# Fitting a nanobody to mitochondrial rRNA methyltransferase 2

A phenylalanine sits on a helix of mitochondrial rRNA methyltransferase 2 from Neoptera, among hydrophobic, polar and charged neighbours. This protein is the target for a ranked series of nanobody variants. Every structure and binding outcome here is a computer prediction, with nothing measured at the bench.

Target sequence: MQLRSLPVLILSAINFSTSEVMCKINPKNAKGGSSNNWLRRHLNDPYVELAKNKNYRCRSAFKLLEIDSKLKLFQPGQCVVDCGAAPGSWSQVAVSKTNANGKNENLPKGKVISIDKLQIHPIEGAIILGNLDFTAPEAMVKLTEALDNKQTDIVLSDMAPNSSGIKSMDHDRIMALAFDALRFALQVTKIGGSLVIKIWDGSDTQELFKNMQKHYKIVRRFKPKASHQDSSELFLVAKEFKGP

Starting nanobody: EVQLVESGGGLVQPGGSLRLSCAASGRYFSQFNVAWYRQAPGKGRELVAGITYRGTINYADSVKGRFTISRDNAKNTLYLQMNSLRPEDTAVYYCAAGPGLGWFFGLGSEKGYDYWGQGTLVTVSS

A model of the two together, with the target as the first chain:
């Protein structure tokens, strides 16, 4: 079958999916003896088990918790946009940290807007914009409406492409996602606001880092303990937005 | 750090043509909105033409139909083909680039461009 008229949007959607590779929670089907099962449980990723116990949708939640613990990102009452949010684990953290579900009546109620080209199952306290490519013109209309024409305190992006197996292509793809998140943040962020972007570290990380420094007073590299040690995964964390 | 270098300026007769080029350093030229600005003596700097990272183009009214902006992401190069030049086109022409301020702020806002070249002089003499 020849797909001569396939839209670029469909190809972009395939390239920008983050949820199914990084968030699979599936205990190993270990059919060996009891000592083999015990060893697999102890050597398996403890963050997957902890995510189940805390009712997080995937282990990536703990990466954001580490970032917040060290860099003090979240406060109750803040407005947060979670770009590439599916399946929603970072949105769950943001809702809890900003009190966006209002469960603590003694604290200001925040706002969390979750957007992804994939479906996002409902999260109490979050405005869900699933099946929506945030780089498309119609997405900005819906984001502006959800923001109630206000600016955001924090923009989050844990987006990564599906791996092609070609390292240079994968790197270019995640950097394009990082620039998409940066362009969005420049348009909607309050002075003093923050940005968190996932990348895969490489020799050209410095170019993005320097560009972010033109717009934020503080930019830091952060490698969470929850990240696999062998991965090039790195988060750029920017604070104190100066304006576009 | 991204650097931008303009070339192709010079002296030309009214009605003539010039092609300006802007070479950009860095790996992520394709992620930037890029534009040509110009500054005539005694005037402020003004947008001539811009092209977003997705290829949307905008021209100043004064150059529509005469100038053509284009980019070659493989060569990290921005171009301005200037035809039917007039004396009022005499100015220093600047290349500008940055990731910000696309569709919400328009290509005319200088705030959307983090990097600027040193300029190339175009003189259209009668």
């Amino acid at each position: 079958m020849q797909l001569r008229s396939l839209p670029v949007l469909i190809l972009s959607a395939i390239n920008f999916s983050t949820s199914e590779v990084m968030c699979k929670i599936n205990p190993k089907n270990a059919k060996g003896g009891s000592s083999n099962n015990w060893l697999r449980r102890h050597l398996n990723d403890p963050y997957v088990e902890l995510a189940k116990n805390k009712n997080y949708r995937c282990r990536s939640a703990f990466k954001l918790l580490e970032i917040d613990s060290k860099l003090k990102l979240f406060q109750p009452g803040q407005c947060v946009v979670d770009c590439g949010a599916a399946p929603g684990s970072w949105s769950q953290v943001a809702v809890s940290k900003t009190n966006a579900n209002g469960k603590n009546e003694n604290l200001p109620k925040g706002k969390v807007i979750s957007i992804d080209k994939l479906q996002i199952h409902p999260i109490e306290g979050a405005i869900i914009l699933g099946n929506l490519d945030f780089t498309a013109p119609e997405a900005m209309v819906k984001l502006t409406e959800a923001l109630d024409n206000k600016q955001t305190d924090i923009v989050l992006s844990d987006m990564a492409p599906n791996s092609s197996g070609i390292k240079s292509m994968d790197h270019d793809r995640i950097m394009a996602l990082a620039f998409d998140a940066l362009r969005f943040a420049l348009q909607v962020t309050k002075i003093g606001g923050s940005l968190v972007i996932k990348i895969w570290d490489g020799s050209d990380t410095q170019e993005l880092f320097k560009n972010m420094q033109k717009h934020y007073k503080i930019v830091r590299r952060f490698k969470p303990k929850a990240s696999h040690q062998d991965s090039s995964e790195l988060f750029l964390v920017a604070k104190e937005f100066k304006g576009p | 750090e991204v650097q931008l270098v303009e070339s192709g300026g010079g002296l030309v007769q009214p009605g003539g043509s010039l092609r300006l080029s802007c070479a950009a350093s860095g790996r992520y030229f394709s992620q930037f909105n890029v534009a040509w600005y110009r500054q005539a003596p005694g005037k402020g700097r003004e947008l001539v033409a811009g092209i977003t990272y997705r290829g949307t183009i905008n021209y100043a009214d004064s150059v529509k139909g005469r100038f053509t902006i284009s980019r070659d992401n493989a060569k990290n190069t921005l171009y301005l083909q200037m035809n039917s030049l007039r004396p009022e086109d005499t100015a220093v022409y600047y290349c500008a680039a940055g990731p910000g301020l696309g569709w919400f702020f328009g290509l005319g806002s200088e705030k959307g461009y983090d990097y600027w070249g040193q300029g190339t002089l175009v003189t259209v003499s009668s």

Each variant is made from the incumbent, the best design so far, and compared with it. Numbering runs sequentially along each chain rather than by an antibody scheme.

## W103N

Problem. How does trading tryptophan for asparagine in the binder's CDR3 loop, W103N, affect the design?

Solution. Computed binding goes down, so the start remains the incumbent. Neither design docks reliably, which leaves no contacts to explain the drop.

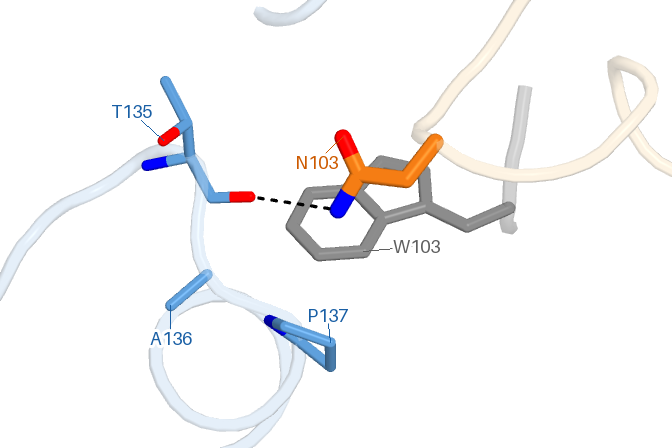
W103N near target T135, A136 and P137, with the old binder overlaid on the new pose, the old side chain gray, the new orange and the target blue. Each close-up shows one of several predicted models, with close polar atoms joined by dashes; some don't hold up in repeat predictions, and the text doesn't count them.

## Q31Y, R54W and Y115F

Problem. What comes of combining Q31Y in CDR1, R54W in CDR2 and Y115F in CDR3?

Solution. The variant underperforms in silico and is dropped. Its placement is uncertain, and no single change can be blamed.

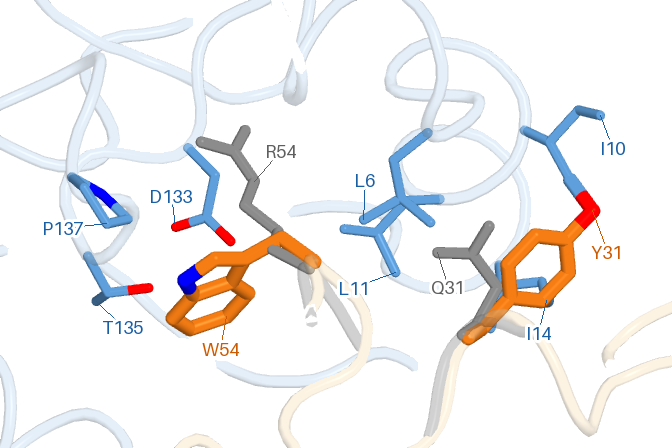
Q31Y and R54W near target residues including I10, D133 and T135, with the old binder overlaid on the new pose.

## Q31F

Problem. Does an aromatic ring in CDR1, Q31F, help on its own?

Solution. It scores below the incumbent. A hydrogen-bonding amide is removed, but without a trustworthy pose the cause stays open.

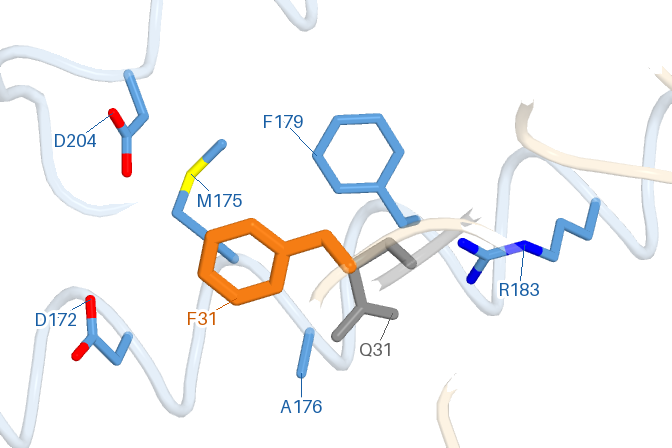
Q31F with target residues including A176, F179 and R183.

## D114F

Problem. What happens when D114F replaces a CDR3 acid with a hydrophobic ring?

Solution. Predicted binding is reduced, and the binder keeps D114. The modelled complex is too uncertain to say why.

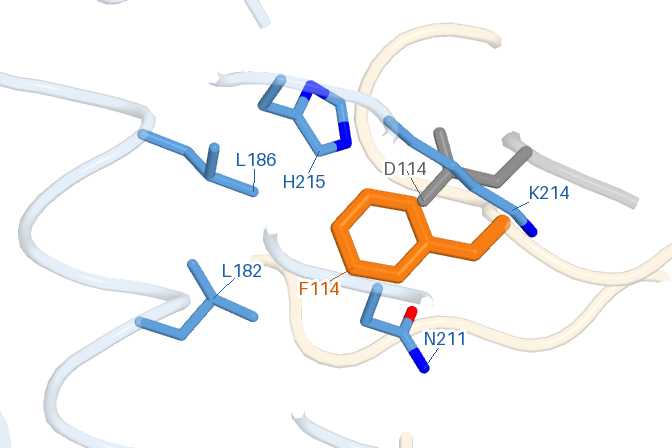
D114F with target residues including N211, K214 and H215.

## Q31R

Problem. How does a positive charge in CDR1, Q31R, fare?

Solution. The change is predicted to impair binding and is discarded. Again, there is no dependable interface to interpret.

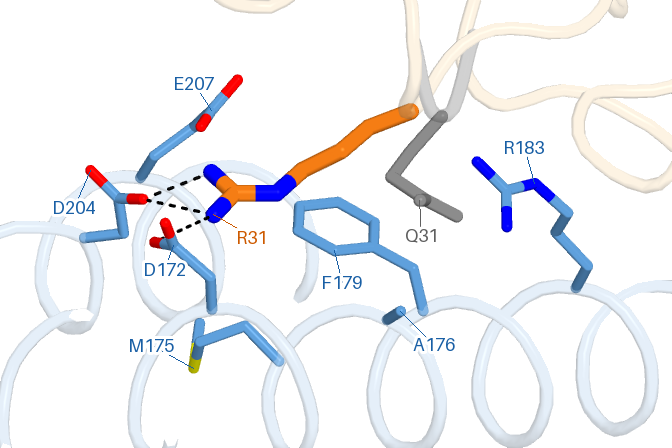
Q31R with target residues including D172, F179 and R183.

## Y28S

Problem. What is the effect of shrinking a CDR1 tyrosine to serine, Y28S?

Solution. Computed binding goes down, so the tyrosine stays. Serine offers less packing surface, though the unsettled pose cannot confirm that explanation.

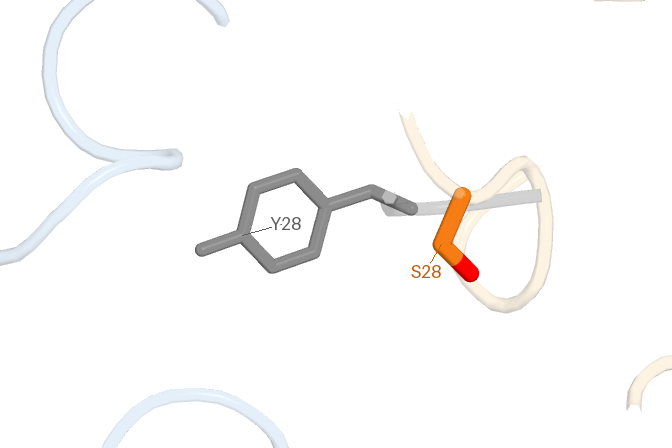
Y28S, with the old binder overlaid on the new pose and no target residue close enough to draw.

## F32Y

Problem. What does adding a hydroxyl to a CDR1 ring, F32Y, do?

Solution. Predicted binding is greatly improved, and this variant becomes the incumbent. The binder now adopts a credible pose, in which its Y32 rests against target F179 and hydrogen-bonds to target E207 and N211. Tyrosine keeps the ring while adding a group that can donate and accept hydrogen bonds. These directional bonds plausibly fix the loop where hydrophobic and polar surfaces meet.

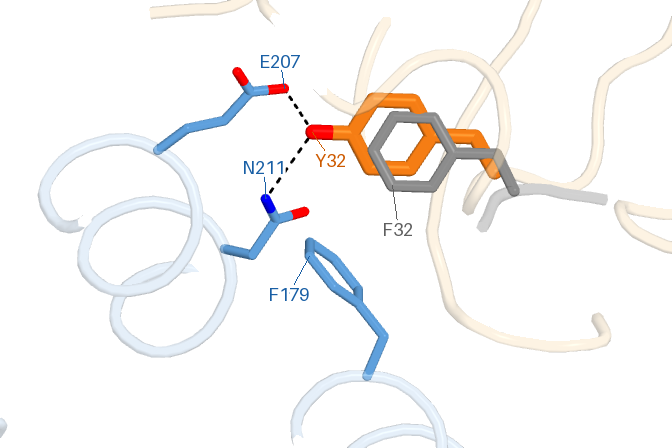
F32Y with target F179, E207 and N211.

## P99L

Problem. How does the design respond to leucine in place of a CDR3 proline, P99L?

Solution. The variant outperforms the incumbent in silico and replaces it. Binder P99 contacts target F179, L182 and N211; leucine keeps these and also reaches target R183. Its branched side chain probably fills this patch more fully, although binder Y32 loses its contact with F179.

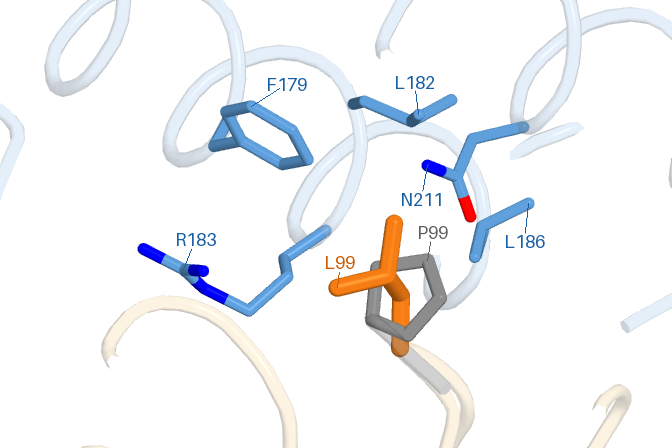
P99L with target F179, L182, R183, L186 and N211.

## T56S, W103G and L107G

Problem. What follows from T56S in CDR2 together with W103G and L107G in CDR3?

Solution. Computed binding goes up, and all three changes are carried forward. None of these positions touches the target consistently before or after, and binder F104 loses its packing against target Q187, so contacts do not explain the gain. Glycine may let CDR3 settle differently, but no change can be credited individually.

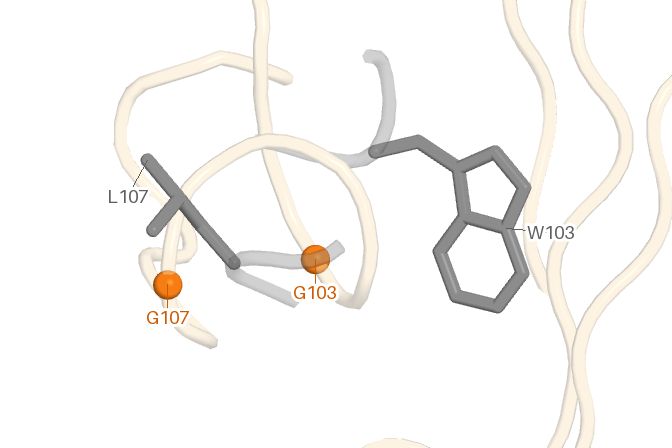
W103G and L107G, with the old binder overlaid on the new pose and no target residue close enough to draw.

## L99P

Problem. In this altered CDR3, what does restoring proline with L99P do?

Solution. The variant scores below the incumbent, so leucine stays. Proline touches target L182, L186 and N211 but lacks leucine's contacts with F179 and R183. Binder Y32 regains F179, and the backbone of binder Y28 gains a hydrogen bond to target E207, apparently without making up the loss.

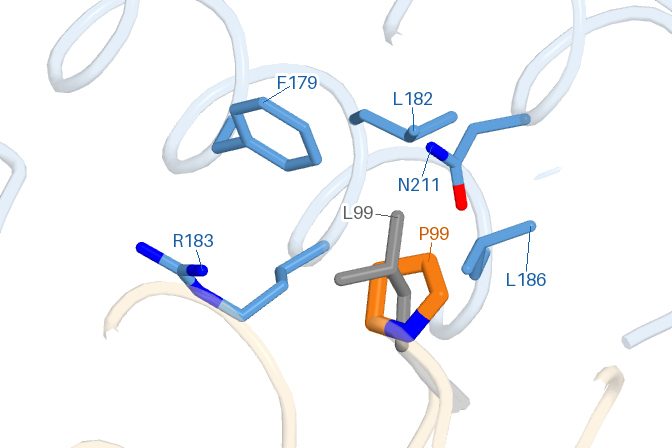
L99P with target F179, L182, R183, L186 and N211.

## R54S

Problem. What if a CDR2 arginine is shortened to serine, R54S?

Solution. Predicted binding is essentially unchanged, and the incumbent stands. Binder R54 hydrogen-bonds to the backbone of target T135, whereas serine makes no lasting contact. That bond to a target loop seems to contribute little.

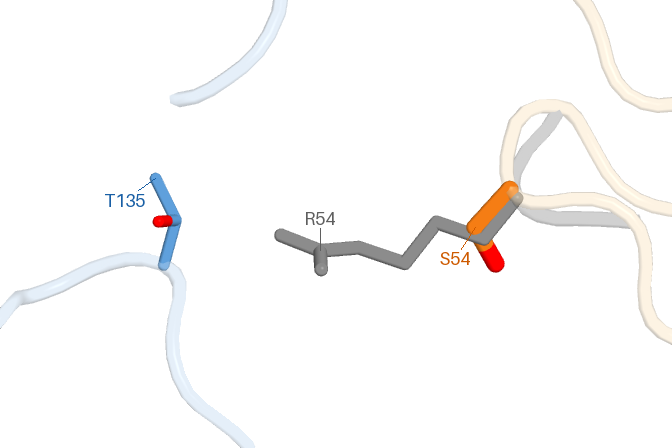
R54S with target T135.

## Y28F

Problem. What does removing a hydroxyl from a CDR1 ring, Y28F, do?

Solution. The variant scores about level with the incumbent and is not adopted. Hydrogen bonds to target H171 and D172 disappear, while the ring still lies against target M175, F179, D204 and E207. The ring therefore appears to matter more than the hydroxyl, consistent with the earlier, less interpretable drop for Y28S.

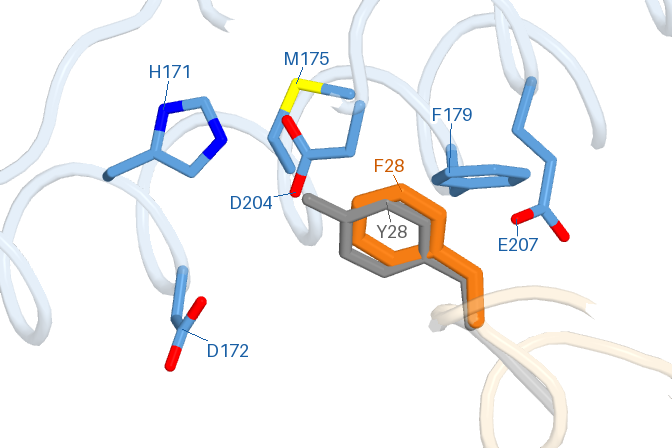
Y28F with target residues including H171, D172, M175 and F179.

## Y53D

Problem. How does an acid fare in place of a CDR2 tyrosine, Y53D?

Solution. Computed binding goes down sharply, and tyrosine is retained. Binder Y53 leans on target R183. Aspartate keeps that contact and adds a salt bridge, but sits near the negative target D180, while binder R54 now lies close to the positive R183. Repulsion and the missing ring probably outweigh the bridge. In CDR1, the R27 backbone loses its hydrogen bond to target E207, and Y28 exchanges its bond to target H171 for one to D204.

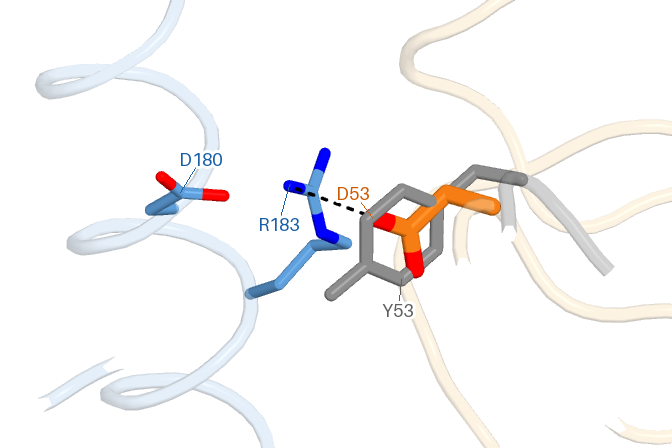
Y53D with target D180 and R183.

## Q31K

Problem. What is the result of placing lysine in CDR1, Q31K?

Solution. It underperforms in silico, so glutamine stays. Both residues contact target A176 and F179 and hydrogen-bond through their backbone to target R183. Lysine gains a salt bridge to target D180, but replaces glutamine's side-chain bond to R183 with a nearby like charge. Binder L99 also loses R183, and binder Y28 swaps its bond to target H171 for one to D204. A neutral amide seems to suit this mixed-charge spot, in keeping with the earlier losses at this position.

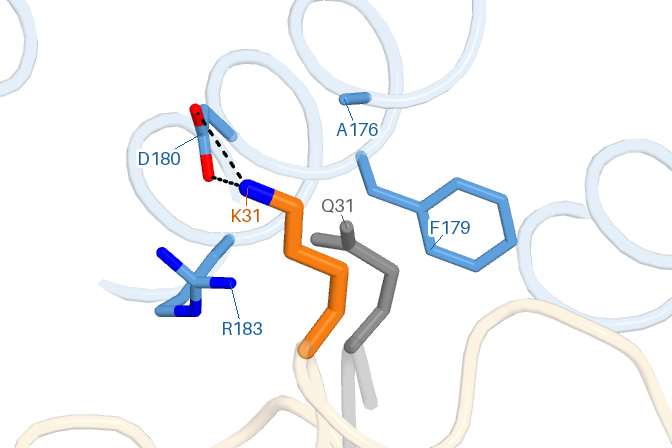
Q31K with target A176, F179, D180 and R183.

## L99D

Problem. What happens when a CDR3 leucine becomes aspartate, L99D?

Solution. The change is predicted to impair binding severely and is rejected. Leucine nestles against target F179, L182, R183 and N211, whereas the aspartate variant has no reliable placement. The cost of burying a charge against a largely hydrophobic patch is a likely cause.

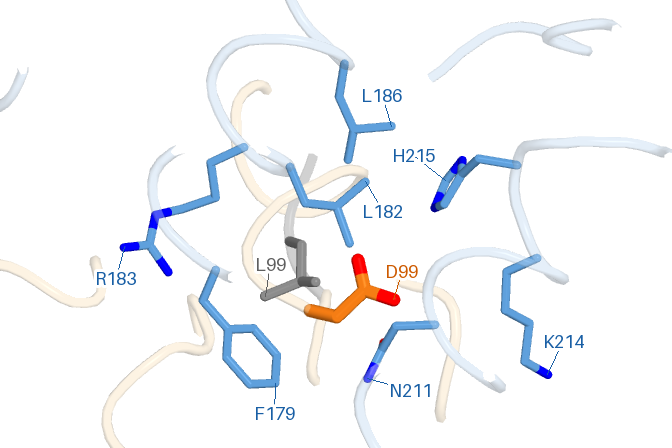
L99D overlaid on the earlier design's pose, with target residues including F179, L182 and R183.

## G26N

Problem. What does giving a CDR1 glycine a side chain, G26N, do?

Solution. Predicted binding is reduced, and the incumbent holds. Glycine only grazes target E207, while asparagine presses against it and forms a hydrogen bond. However, binder R27 loses its backbone bond to E207, and framework residue E1 loses its salt bridge to target K214. The new contact appears to cost more than it brings.

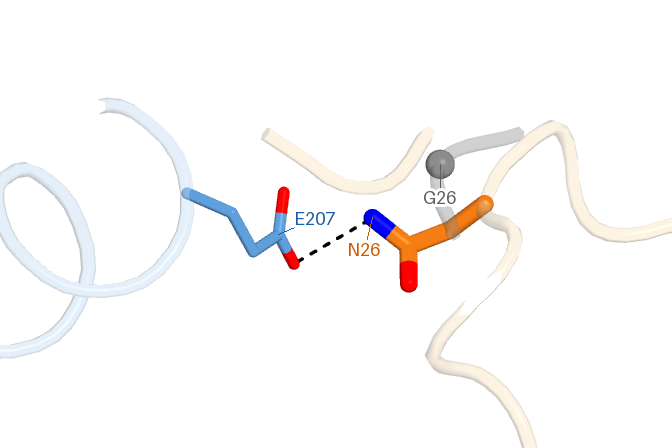
G26N with target E207.

## F32Y, T56S, P99L, W103G and L107G together

The overall best design carries these five changes, scores far above the start and has a confidently modelled interface.

Final nanobody: EVQLVESGGGLVQPGGSLRLSCAASGRYFSQYNVAWYRQAPGKGRELVAGITYRGSINYADSVKGRFTISRDNAKNTLYLQMNSLRPEDTAVYYCAAGLGLGGFFGGGSEKGYDYWGQGTLVTVSS

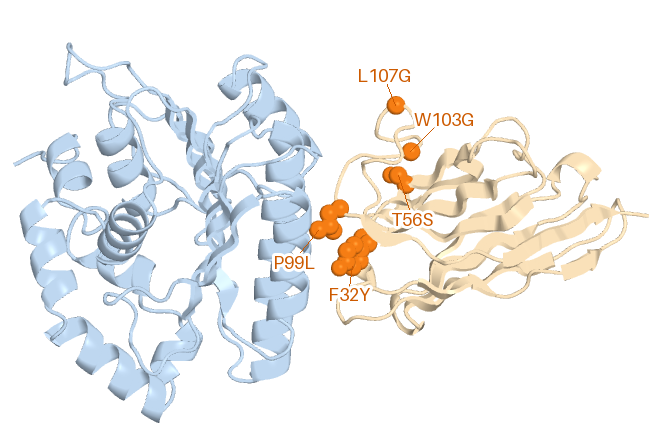
The final complex, with the target pale blue, the binder pale orange and side chains that differ from the start as orange spheres.

## What this target wants from a binder

The predictions favor hydrophobic packing around target F179, bordered by hydrogen bonds. The best-supported choices are tyrosine at binder position 32, bonding to target E207 and N211, and leucine at 99, covering target F179 and L182. They also favor an aromatic ring at binder position 28, neutral glutamine at 31, tyrosine at 53 against target R183, and glycine at 26. Smaller residues at 56, 103 and 107 are favored only as a set.

Around this core, binder R27 forms modelled salt bridges with target D172 and D204, and binder E1 with target K214. Binder D114 and Y115 hydrogen-bond to target H215 and N211, respectively. The individual worth of these contacts is unclear, while the binder's Y28 hydroxyl and R54 side chain each look dispensable.

The predictions argue against an acid at binder position 99, and against charges at 31 or 53 that attract one of target D180 and R183 while repelling the other. They also disfavor gaining a contact at position 26 at the expense of neighbouring bonds.